# Side-chain swaps in a nanobody against a dirigent protein

The target is a dirigent protein from metagenomes, and its sequence may represent just one domain. The site is a largely hydrophobic face of strands, bordered by loops carrying several acidic residues.

Target sequence: MYLDNDLLLSDEQDIGAGGGTAVSTNTIDLTAARKIWHGRSIFLVFIIDETFLTSTSINFQVVTDTVEGLGSPTIQLETGAITIGSLTAGRIPIVLPLGSAIGTTERYMGARYVEAGSSSTAGKITAFVALDYTSNMVS

Starting nanobody (VHH): QVQLQESGGGLVQAGGSLRLSCVASGRTSSLNLVVWFRQAPGKERKFVAAIDPLLELYAESVKGRFTISRDNAKNTVHLQMNSLKPEDTAVYYCHSIELRLQLYYWGKGTQVTVSS

Numbering runs sequentially along each chain, not by an antibody scheme. All structures and binding effects here are computed estimates that would need testing by experiment.

Initially, the nanobody's CDR1 and CDR2 lay along the target's Phe128 to Tyr133, CDR3 covered Phe43, Ile92, Pro93 and Val95, and framework phenylalanines rested on Ile47. Every swap was made in the nanobody, on the best design so far.

## L54G and L99V

The variant with L54G and L99V scored far below the start and was dropped. In CDR2, Leu54 had rested on the target's Arg40 and Leu131, while CDR3's Leu99 had covered its Phe43, Val95 and Ala130. Shrinking both plausibly removed too much hydrophobic surface, but no reliable pose emerged to confirm that.

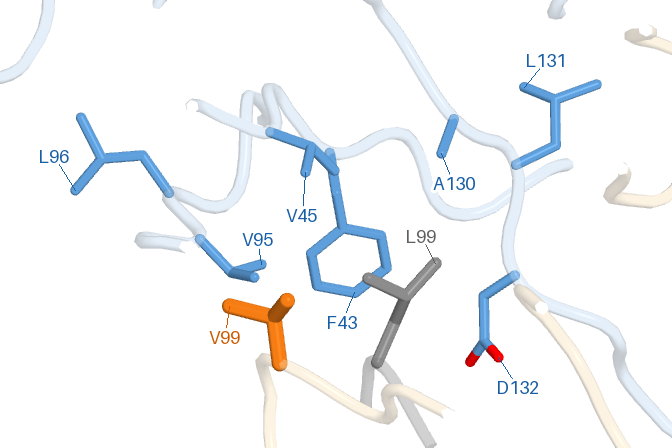
L99V, overlaid on the earlier pose near Phe43, Val95 and Ala130, with the old side chain gray, the new one orange and target residues blue. Each close-up shows one of several predicted models, with close polar atoms joined by dashes; the description keeps to bonds found in a majority of the models.

## D52N and I97V

D52N with I97V was predicted to improve binding greatly, and both were kept. In CDR2, Asn52 retained the aspartate's hydrogen bond to the target's Leu131 backbone, while CDR3's Val97 sat on Pro93 as isoleucine had. Nearby, the nanobody's Pro53 gained contact with Leu131, and Leu54 with Val129 and Ala130. CDR2 may have settled more snugly, though neither swap can be credited alone.

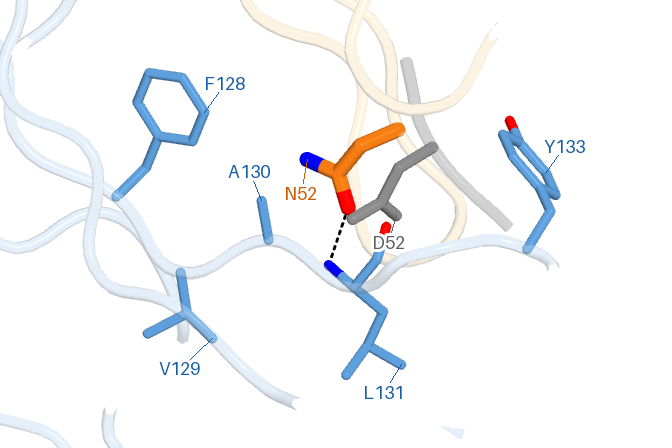
D52N beside the target's Ala130 and Leu131.

## V35N, L54I and R100N

Together, V35N, L54I and R100N came out far behind in the prediction and were discarded. Ile54 lost the leucine's contact with the target's Val129, although CDR3's Asn100 still hydrogen-bonded to Asp132, as arginine had through its backbone. In CDR1, Asn35 replaced a valine at the fringe of the target's hydrophobic Ile47, a potentially costly place for an amide.

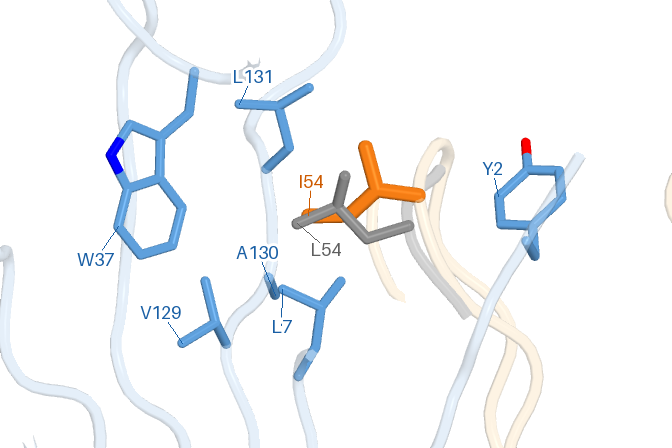
L54I among the target's Leu7, Val129, Ala130 and Leu131.

## L54N and Y104F

L54N and Y104F scored about level with the best design so far and were not adopted. Asn54 gave up the target's Val129 and Ala130, while CDR3's Phe104 spread from Ile92 onto Pro93 and Val95. The changes may have offset each other, or both may have mattered little.

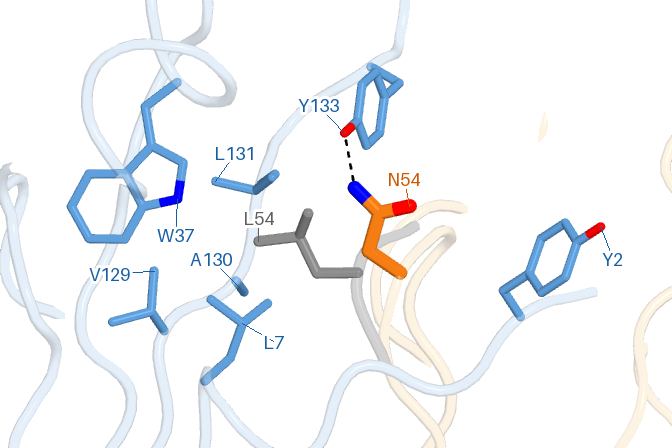
L54N near the target's Leu7 and Leu131.

## N52R and R100L

Combining N52R with R100L was predicted to impair binding severely, so neither was retained. Asn52 had bonded to the target's Leu131 backbone, and Arg100 to Asp132. The variant had no dependable pose, but arginine may be too long for position 52, and leucine offers little to an acidic neighbor.

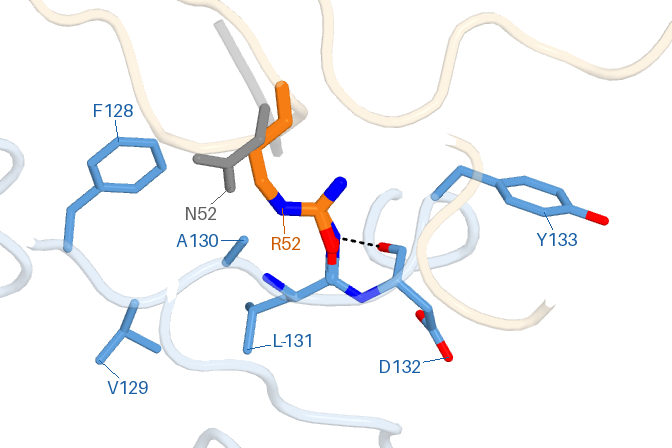
N52R with the target's Ala130, Leu131 and Asp132.

## L33T and Y104F

The pairing of L33T and Y104F scored far below the best design so far and was set aside. CDR1's Leu33 had lain against the target's Val45 and Phe128, whereas threonine only grazed Ala130. Phe104 again reached Pro93 and Val95. Since Y104F had also appeared in a neutral variant, the shorter, more polar Thr33 is the likelier cause.

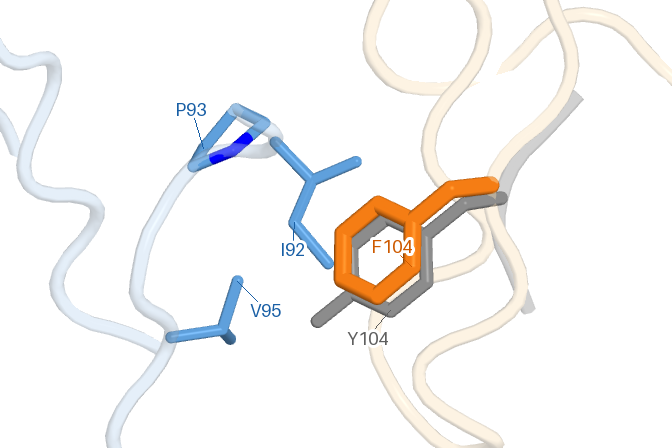
Y104F by the target's Ile92, Pro93 and Val95.

## P53I and Y104H

With P53I and Y104H, the design came out ahead in the prediction and became the best so far. Ile53 kept proline's contacts with the target's Leu131 and Tyr133, and His104 added Pro93 to tyrosine's contact with Ile92. Isoleucine suits that nonpolar surface, and histidine's flat ring can lie against proline, but their contributions could not be separated.

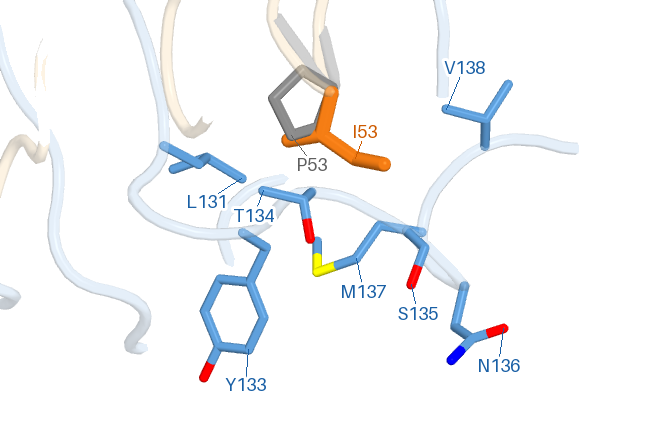
P53I beside the target's Leu131 and Tyr133.

## I53V, L99N and Q102L

I53V, L99N and Q102L were together predicted to impair binding sharply and were dropped. Val53 no longer reached the target's Leu131, and Asn99 lost leucine's hold on Val95 and Ala130. In CDR3, Leu102 packed against Phe43, Val95 and Pro97, a patch glutamine had scarcely reached. That extra coverage apparently could not repay the losses.

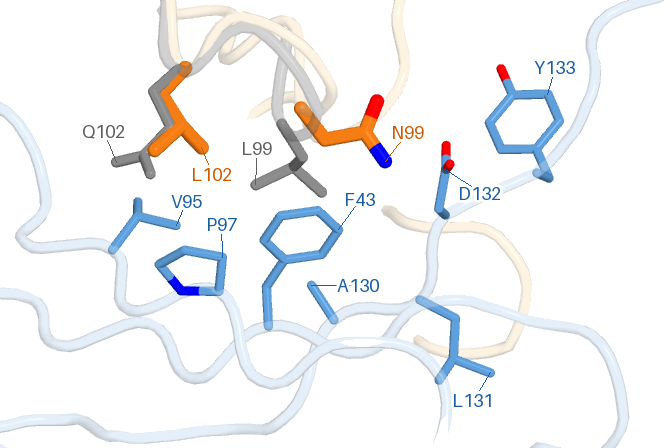
L99N and Q102L near the target's Phe43, Val95 and Pro97.

## S30I, N52D and L57Y

The variant carrying S30I, N52D and L57Y scored above the best design so far and replaced it. CDR2's Leu57 had touched the target's Leu8 and Phe128. Tyrosine also reached Asp6, Leu7 and Val129, hydrogen-bonding to the Val129 backbone. Asp52 preserved the bond to Leu131, and CDR1's position 30 had no lasting contact before or after.

The pose shifted, moving the nanobody's Leu33 from Val45 and Phe128 onto Ala130. Tyr57 offers the clearest explanation for the gain, although it was not tested alone.

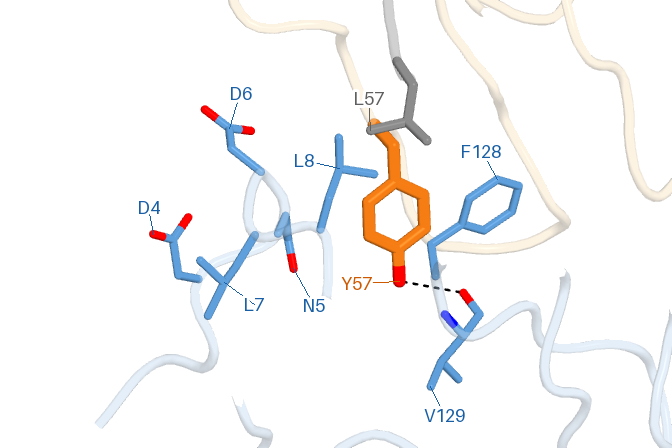
L57Y among the target's Asp6, Leu7, Leu8, Phe128 and Val129.

## L33Y, L55T and A59I

A variant with L33Y, L55T and A59I fell far behind in the prediction and was not kept. Tyr33 added the target's Val45 and Phe128 to Ala130, but CDR2's Thr55 lost leucine's contact with Leu131, and Ile59 found no stable partner. The nanobody's Phe47 and Tyr57 both left Leu8, suggesting that local gains came at the expense of the wider fit.

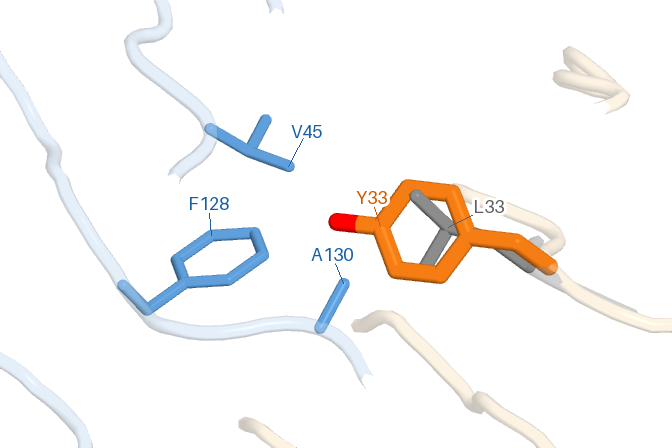
L33Y by the target's Val45, Phe128 and Ala130.

## L55I and Y57S

L55I plus Y57S was predicted to impair binding, and the best design so far stood. Position 55 traded the target's Leu131 for Leu7 and Phe128. Ser57 only brushed Leu8 and Thr126, and the bond to Val129 disappeared. Serine has a hydroxyl but presumably lacks the reach to use it here.

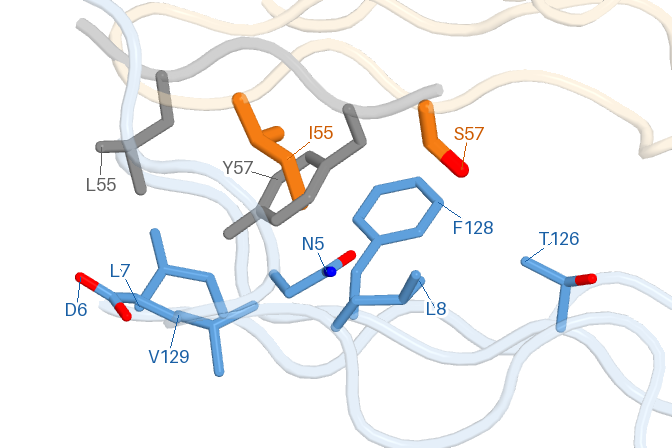
Y57S and L55I near the target's Leu7, Leu8, Phe128 and Val129.

## L55F and Y57I

L55F with Y57I scored below the best design so far and was discarded. Phe55 kept the target's Leu131 and added Leu7 and Ile36. Ile57 held Leu8 and Phe128 but lost Asp6, Leu7 and Val129. With no side-chain donor or acceptor, it could not replace tyrosine's hydrogen bond, which may explain the drop.

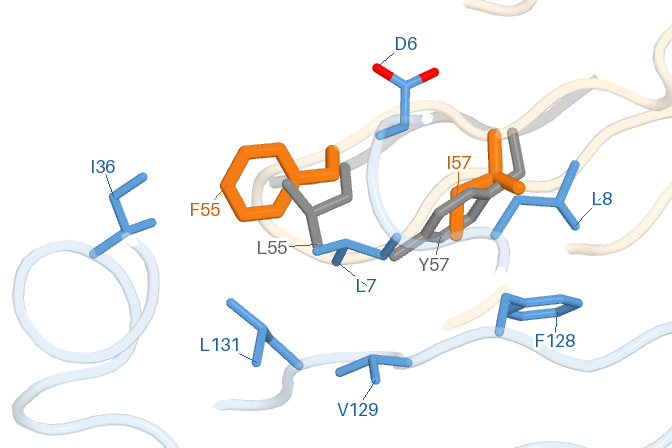
Y57I and L55F among the target's Leu7, Leu8, Ile36, Phe128 and Leu131.

## Y57H and R100K

Y57H and R100K left predicted binding essentially unchanged and were not carried forward. Like tyrosine, His57 packed against the target's Leu8 and Phe128 and bonded to the Val129 backbone, adding a bond to the Asp6 backbone. Lys100 kept arginine's bond to the Tyr133 backbone but lost its salt bridge with Asp132. Similar chemistry seems to have sufficed at both positions.

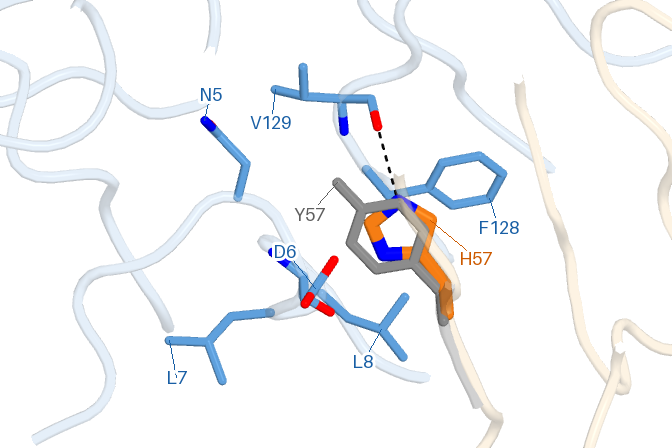
Y57H beside the target's Asp6, Leu8, Phe128 and Val129.

## N32Y, D52Y and L99I

The combination of N32Y, D52Y and L99I came out far behind in the prediction and was dropped. CDR1's Asn32 had hydrogen-bonded to the target's Asp132, Asp52 had bonded to Leu131, and Leu99 had rested on Phe43 and Asp132. The tyrosines may have crowded this stretch, but without a trustworthy pose the cause stayed uncertain.

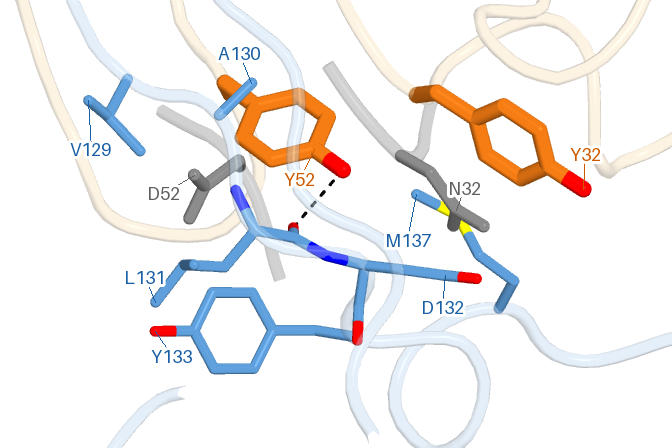
D52Y and N32Y near the target's Ala130, Leu131 and Asp132.

## L54M and Y58F

For L54M with Y58F, predicted binding hardly moved, and neither was adopted. Met54 kept leucine's contact with the target's Leu131 and added Arg40. CDR2's position 58 only skimmed Leu8 with either ring, so its hydroxyl probably contributed little.

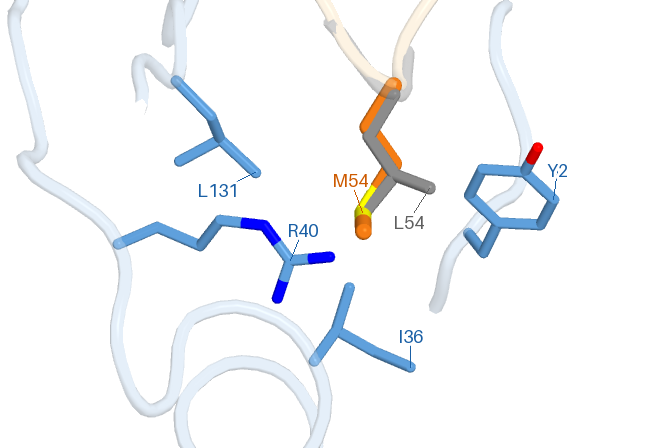
L54M by the target's Arg40 and Leu131.

## The resulting design

The best design overall carried S30I, P53I, L57Y, I97V and Y104H, with position 52 back to aspartate. It scored far above the start, with a confidently predicted interface.

Final sequence: QVQLQESGGGLVQAGGSLRLSCVASGRTSILNLVVWFRQAPGKERKFVAAIDILLEYYAESVKGRFTISRDNAKNTVHLQMNSLKPEDTAVYYCHSVELRLQLHYWGKGTQVTVSS

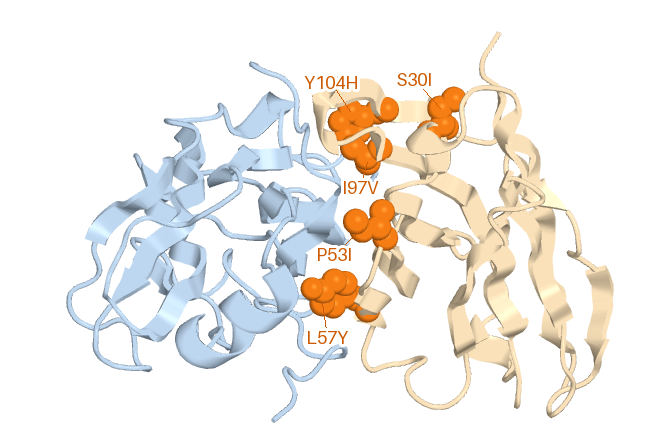
The final complex, with the target pale blue, the nanobody pale orange and side chains differing from the start as orange spheres.

## What this target wants from a binder

The predictions favor a binder that covers the target's Phe128 to Tyr133 while hydrogen-bonding to its exposed backbone. On this nanobody, that meant a compact Asp or Asn at 52 for Leu131, and a polar aromatic, Tyr or His, at 57 for Val129. Asn32 and a basic residue at 100 suited the target's Asp132 and Tyr133.

Around those bonds, the favored design packed Ile53, Leu54 and Leu55 against the target's Leu131, Leu33 against Ala130, Leu99 against Phe43, and His104 against Ile92 and Pro93. Framework Phe37 and Phe47 covered the target's Ile47. Position 54 seemed more forgiving, accepting Asn or Met in neutral variants.

Because swaps came in groups, the cautions are inferences. The predictions argue against bulky residues at 52, Ser or Ile at 57, and replacing the leucines at 33, 55 or 99. They also disfavor adding local contacts at the cost of established packing and backbone hydrogen bonds.